A surface that mixes nonpolar side chains with charged ones sets a binder two tasks: to shield the former from water, and to avoid burying the latter without a partner. The target here, a helix-turn-helix transcriptional regulator from Planctomycetia, presents such a surface, formed mostly by helices.

The target sequence is: MADTSRSPRHEPQATGETPAHCPAGRAMELVAHKWTIHILFALHEAGGPVRFRELQRRVAPITQKELTKRLRDLERSGLVGRRVYAEVPPRVEYRLTELGSTLIPALTGLHEWAERYGAAVDQHWRRGAGGTAE

The starting design, an 88-residue minibinder, is: PTEEEVIEEVERKERAFRRAIQAIEENHIPGDPGPALILKIIVNAWFTLLILRLRRMGFSEEFIREIFRYIDALNEAIDELIELIRSQ

Co-folded model of the target and the binder:
Amino acid sequence: MADTSRSPRHEPQATGETPAHCPAGRAMELVAHKWTIHILFALHEAGGPVRFRELQRRVAPITQKELTKRLRDLERSGLVGRRVYAEVPPRVEYRLTELGSTLIPALTGLHEWAERYGAAVDQHWRRGAGGTAE
Amino acid sequence: PTEEEVIEEVERKERAFRRAIQAIEENHIPGDPGPALILKIIVNAWFTLLILRLRRMGFSEEFIREIFRYIDALNEAIDELIELIRSQ
């Protein structure tokens, strides 16, 4: 089995307890938020730093309040970088970090799996439901 | 694809996701929301990429908002499942 010694103390015990303190559990909760995935892909598609209002337009219909809250969470988690240019008035831009960029292939893979599996399941379901469930 | 064809695809996927919600509710480790969190990620990734594709094809933002109604309903259902599991 793969080497898990890197973070053995973070694994939740198999007692049914929530993984709230588990790093993997915290990461899943962050990534699972619907706006997180939209924001990550919008930043990926932009290919570079974007200002708040451009990002908001790309993730419509997100509200300004919600986008502000999501970006703070994503910056705190290290998935999104925020850059302030010392201008008058200050210019603020957002981008994916290297860590945030690692999620794009993973999420794309999950999407592709859902597309493929959904079609295959639907095809098998129709054949099984018509005669026998297999 | 037409708006009707897109809605048909979305409704098929919603039914599949709701079957997964039911399966998790029936077959989970008490207090462990991990599978439900994974499902939530899958749902949101699937819809995010669908929305991007629809925008590239030129679908209206009004139609996009209709798709968000499905996204919101599924997220609400999964959040309720997560809360139920965590209460155990």

All structures and binding effects described here are computed, not measured. The binder meets the target mainly through its second helix, with support from the first and third. Each variant makes one or more swaps in the template, meaning the best binder so far.

The way I read the prediction, Arg12Ile/Arg55Ile is a loss for binding. In the template, binder Arg12 has no lasting contact with the target, while Arg55, on helix 2, hydrogen-bonds to the backbone of target Ala60. An isoleucine side chain cannot make that bond, which may explain the loss. However, the variant cannot be placed reliably on the target, and neither swap is tested alone. Both arginines stay.

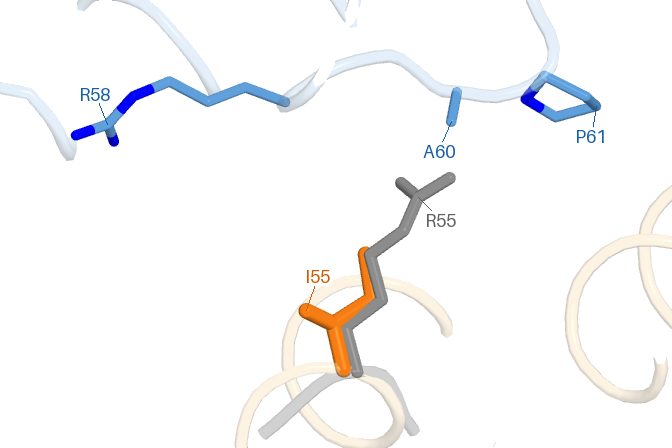
Arg55Ile, with the old side chain in gray, the new one in orange, and target Arg58, Ala60 and Pro61 in blue. The close-ups each come from a single predicted structure, whose polar contacts are dashed; only those that persist from model to model count as bonds in the text.

The binder bearing Leu37Arg outperforms the template in predicted binding. On helix 2, the leucine lies against target Met28 and Glu29; the arginine gives up Met28 but adds a salt bridge to Glu29. Elsewhere, binder Lys13 trades a backbone hydrogen bond for a salt bridge with target Glu115, and binder Glu9 no longer sits near that like charge. Better charge pairing plausibly accounts for the gain, and this variant becomes the template.

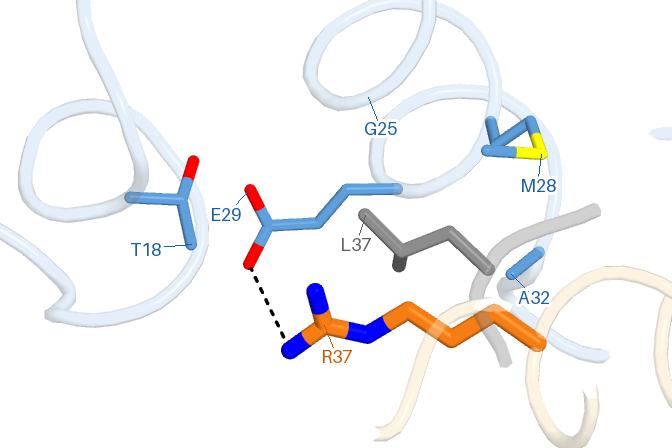
Leu37Arg beside target Met28, Glu29 and Ala32.

Ala16Met is expected to weaken binding. The alanine, on helix 1, has no persistent partner, whereas methionine reaches target Gly118. Binder Glu9 also returns to the vicinity of target Glu115, so repulsion may outweigh the added packing. Alanine is retained.

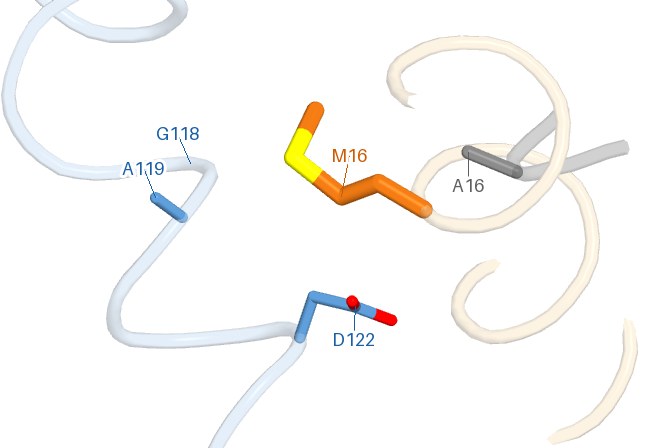
Ala16Met with target Gly118, Ala119 and Asp122.

The Phe47Leu variant's predicted affinity probably sinks below the template's. Binder Phe47, on helix 2, only grazes target His38, and the leucine variant has no dependable bound arrangement. The contacts do not explain the loss, although the ring might support the binder's own fold. Phenylalanine stays.

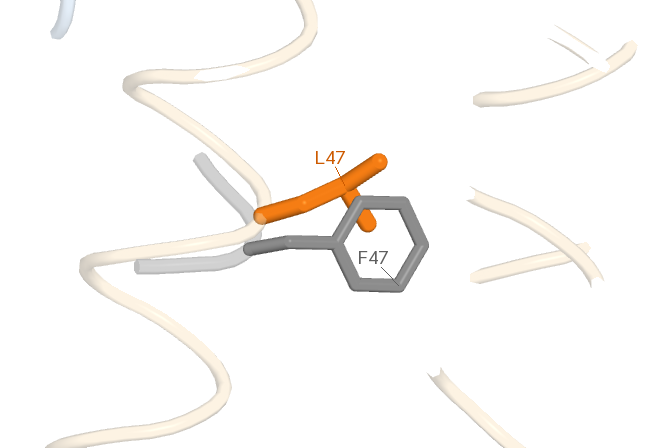
Phe47Leu, with no target residue near enough to be drawn.

As I see the modelling, Leu52Phe is a setback for binding. The leucine, on helix 2, rests against target Phe41 and Glu45; the ring keeps both and adds target Ala42. Meanwhile, binder Lys13 loses its salt bridge to target Glu115, and binder Glu9 again approaches that acid. The rigid, bulkier group may shift how the binder sits, and the swap is dropped.

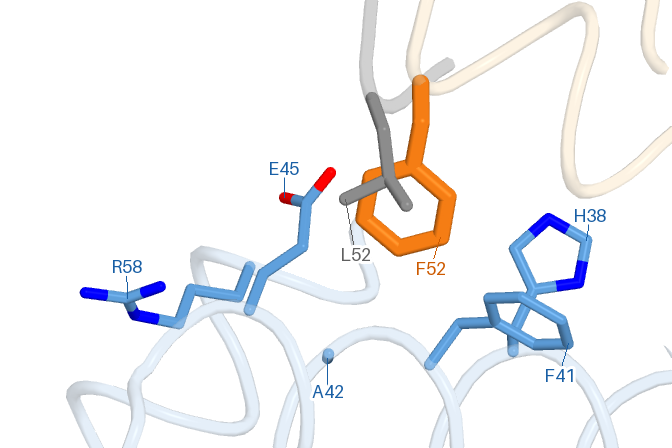
Leu52Phe among target Phe41, Ala42 and Glu45.

The binder bearing Ala45Leu is predicted to outperform the template. Alanine, in the middle of helix 2, hardly reaches target Ile37, but leucine nestles among target Ile37, Phe41, Leu107 and His111. Filling this largely nonpolar hollow appears to be worth more than the contacts lost elsewhere, which include the hydrogen bond from binder Trp46 to target Glu115 and the packing of binder Arg37 against target Glu29. The swap is carried forward.

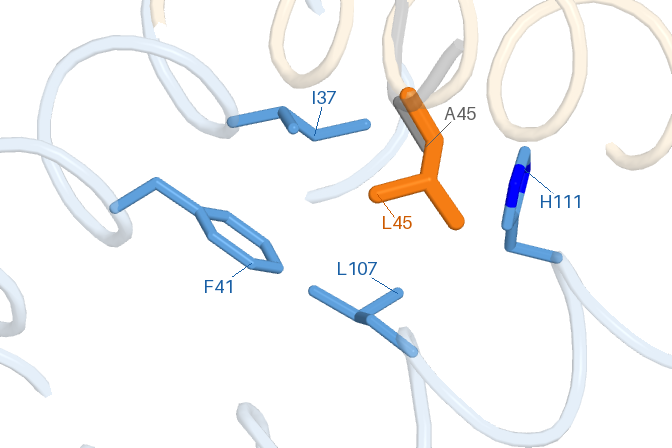
Ala45Leu with target Ile37, Phe41, Leu107 and His111.

Phe68Tyr is expected to bind more weakly. Either ring, projecting from helix 3, lies against target Trp35, His38 and Pro61, and the tyrosine adds a hydrogen bond to His38. A hydroxyl must shed water to enter an interface, and the new bond may not repay that cost. The template keeps phenylalanine.

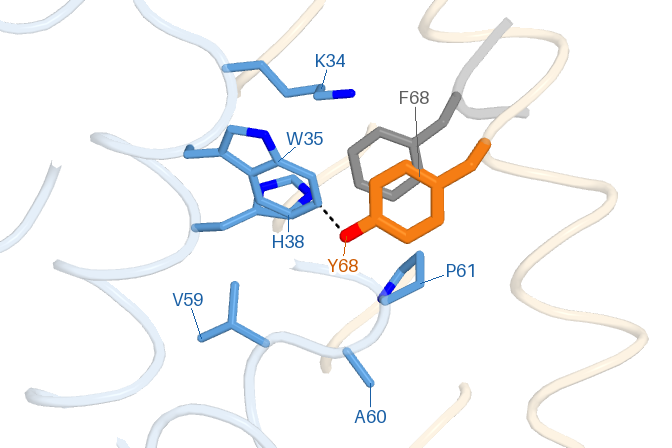
Phe68Tyr against target Trp35, His38 and Pro61.

The Leu52Met variant's computed affinity probably stays level with the template's. Binder Leu52 now contacts only target Phe41; methionine also reaches target Glu45, and binder Ile38 picks up target Met28. A flexible chain seems to be accommodated where phenylalanine is not, but it brings no clear benefit, and leucine remains.

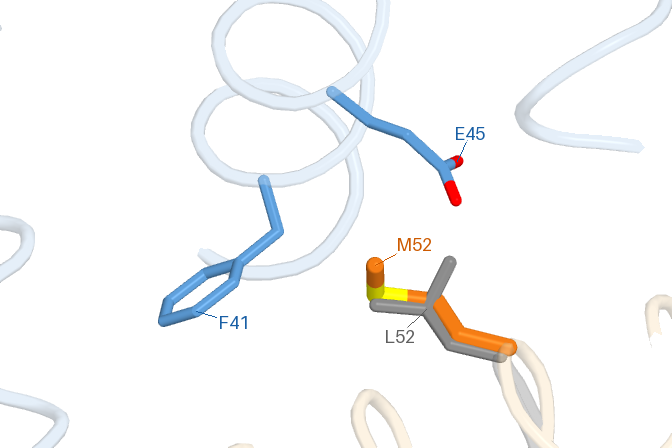
Leu52Met beside target Phe41 and Glu45.

To my eye, the prediction makes Arg37Leu/Trp46Phe a gain for binding. By this stage binder Arg37 merely brushes target Glu29 and Ala32, and restoring leucine recovers packing against target Met28 and Glu29. Binder Arg86 also gains a salt bridge to that glutamate. At binder position 46, tryptophan leans on target His111, which the smaller phenylalanine scarcely meets. Arginine may have lost its advantage once binder Leu45 arrived, but the effects of the two swaps cannot be separated. Both enter the template.

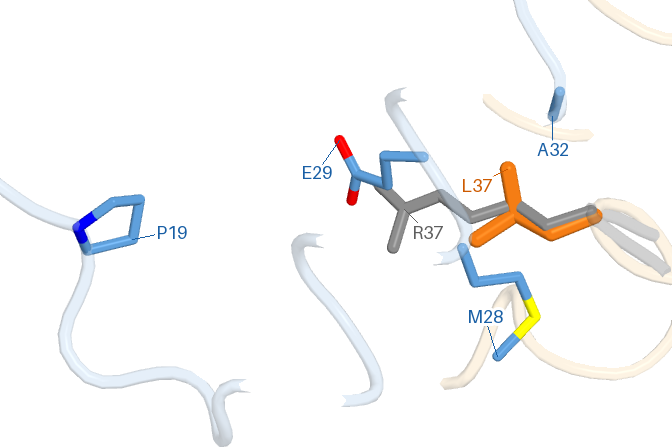
Arg37Leu with target Pro19, Met28, Glu29 and Ala32.

The binder bearing Leu52Met/Arg86Ala performs like the template in the calculations. Methionine again adds contact with target Glu45, while alanine, near the end of helix 3, gives up the salt bridge to target Glu29. Binder Ile71 also loses touch with target Lys34. Since Leu52Met alone is neutral in the earlier template, the bridge seems to contribute little. Neither swap is kept.

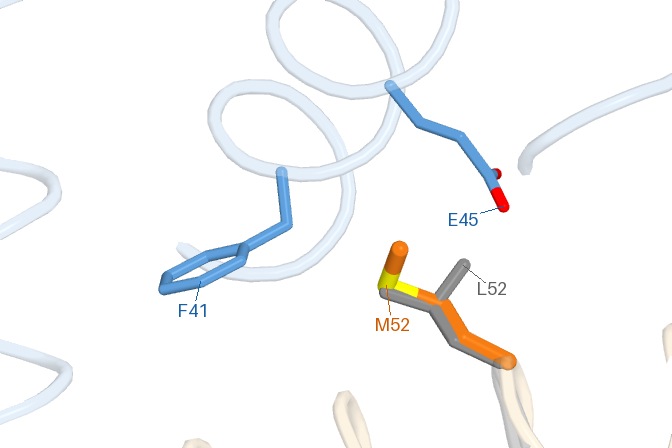
Leu52Met, one swap of the pair, near target Phe41 and Glu45.

Leu37Phe is expected to leave binding as is. The ring covers target Met28 and Glu29, just as leucine does. This spot apparently has room for a larger nonpolar group but offers it no new partner, and the template is unchanged.

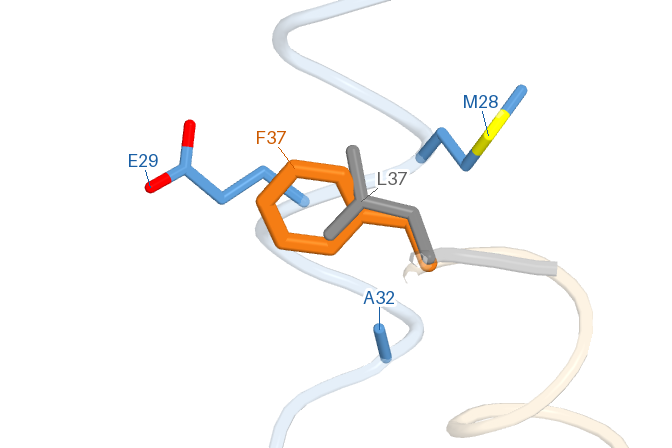
Leu37Phe alongside target Met28, Glu29 and Ala32.

The Arg19His variant's modelled affinity probably matches the template's. Binder Arg19, on helix 1, forms a salt bridge with target Asp122 but also lies against the like-charged target Arg126. Histidine makes only glancing contact with either, so losing an attraction and a repulsion together may cancel out. Arginine is retained.

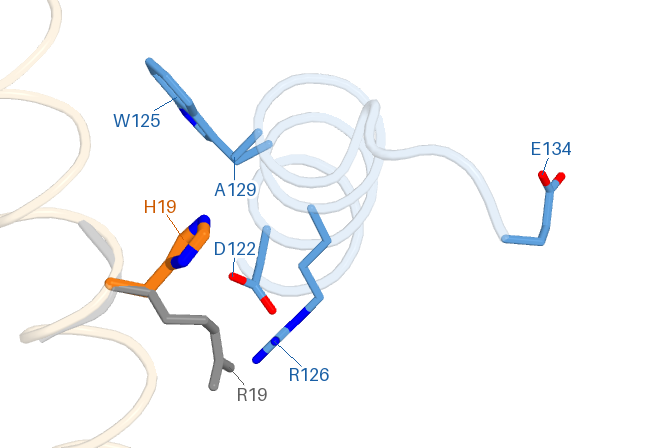
Arg19His near target Asp122, Trp125 and Arg126.

The way I read the calculation, Leu37Tyr/Leu45Tyr is a large loss for binding. Binder Tyr37 keeps target Glu29 but loses target Met28, which binder Ile38 and Ile41 now contact. Binder Tyr45 stays in the hollow, exchanging target Leu110 for packing and a hydrogen bond with target Thr108. A bulky, polar-tipped ring in a site that suits leucine is a plausible cause, though neither swap is isolated. Both are discarded.

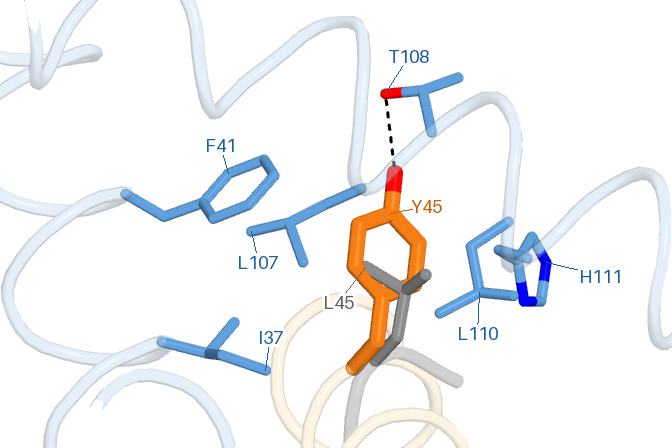
Leu45Tyr among target Ile37, Phe41, Leu107, Thr108, Leu110 and His111.

The binder bearing Arg86Val is predicted to perform like the template. Valine forfeits the salt bridge to target Glu29 and finds no stable contact in its place. This fits an ion pair whose attraction is largely offset by competition from water. The template stands.

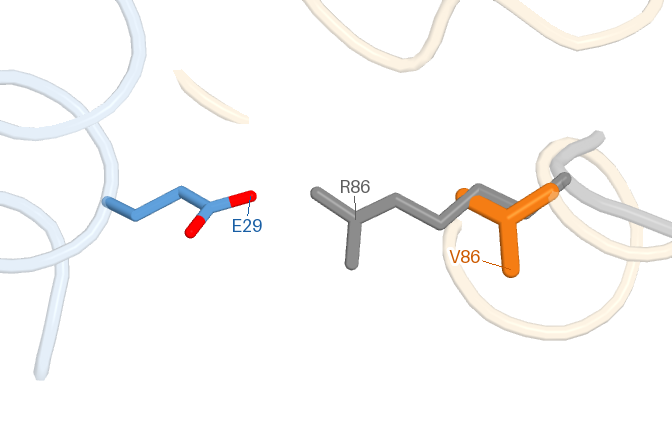
Arg86Val with target Glu29.

Ile71Glu is expected to improve binding. The isoleucine, on helix 3, rests against target Lys34. Glutamate preserves that contact and also reaches target His38, to which it hydrogen-bonds. A carboxylate probably suits this polar, basic neighborhood better than a hydrocarbon does, and the swap joins the template.

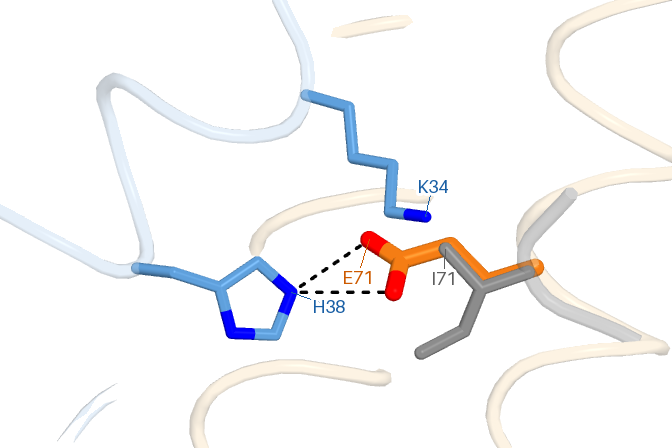
Ile71Glu beside target Lys34 and His38.

The Arg86Asn variant's predicted affinity probably holds level with the template's. Asparagine loses the salt bridge to target Glu29 and has no regular partner. As with alanine and valine, the pairing appears dispensable, but removing it gains nothing, so arginine stays.

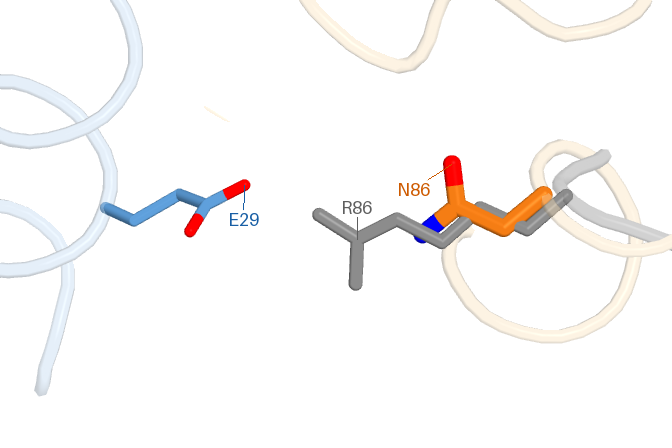
Arg86Asn with target Glu29.

The best design overall is the starting binder with Ala45Leu/Trp46Phe/Ile71Glu, position 37 having returned to leucine. It is predicted to bind far better than the start, and its interface is modelled with confidence.

Its sequence is: PTEEEVIEEVERKERAFRRAIQAIEENHIPGDPGPALILKIIVNLFFTLLILRLRRMGFSEEFIREIFRYEDALNEAIDELIELIRSQ

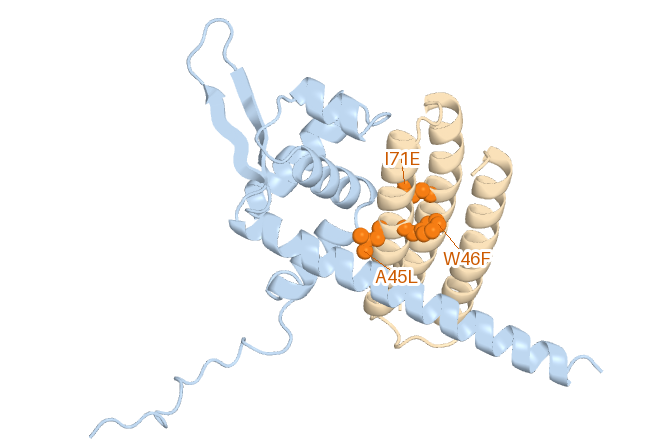
The whole final complex, with the target in pale blue, the binder in pale orange and the side chains that differ from the start as orange spheres.

Against this target, the predictions favor a nonpolar center on binder helix 2. Leucine at position 45 fills the hollow lined by target Ile37, Phe41, Leu107, Leu110 and His111, flanked by binder Ile41, Ile42 and Leu49. On helix 3, they favor phenylalanine at 68, against target Trp35, His38 and Pro61, and glutamate at 71, beside target Lys34 and His38. Polar contacts complete the modelled interface, although their individual worth is untested. Binder Asn44 and Arg55 hydrogen-bond to the target backbone and binder Thr48 to target His38, while binder Lys13, Arg56 and Asp72 pair with target Glu115, Glu45 and Lys34, respectively.

Binder positions 19 and 86 tolerate the swaps tried, 52 accepts leucine or methionine, and 46 accepts phenylalanine alongside Leu37. Position 37 takes leucine or phenylalanine, with arginine favored in the starting context. The predictions argue against methionine at 16, leucine at 47, phenylalanine at 52 and tyrosine at 68, as well as paired isoleucines at 12 and 55 and, most strongly, paired tyrosines at 37 and 45. An added contact or hydrogen bond seems to help only when the side chain's size and polarity also match its surroundings.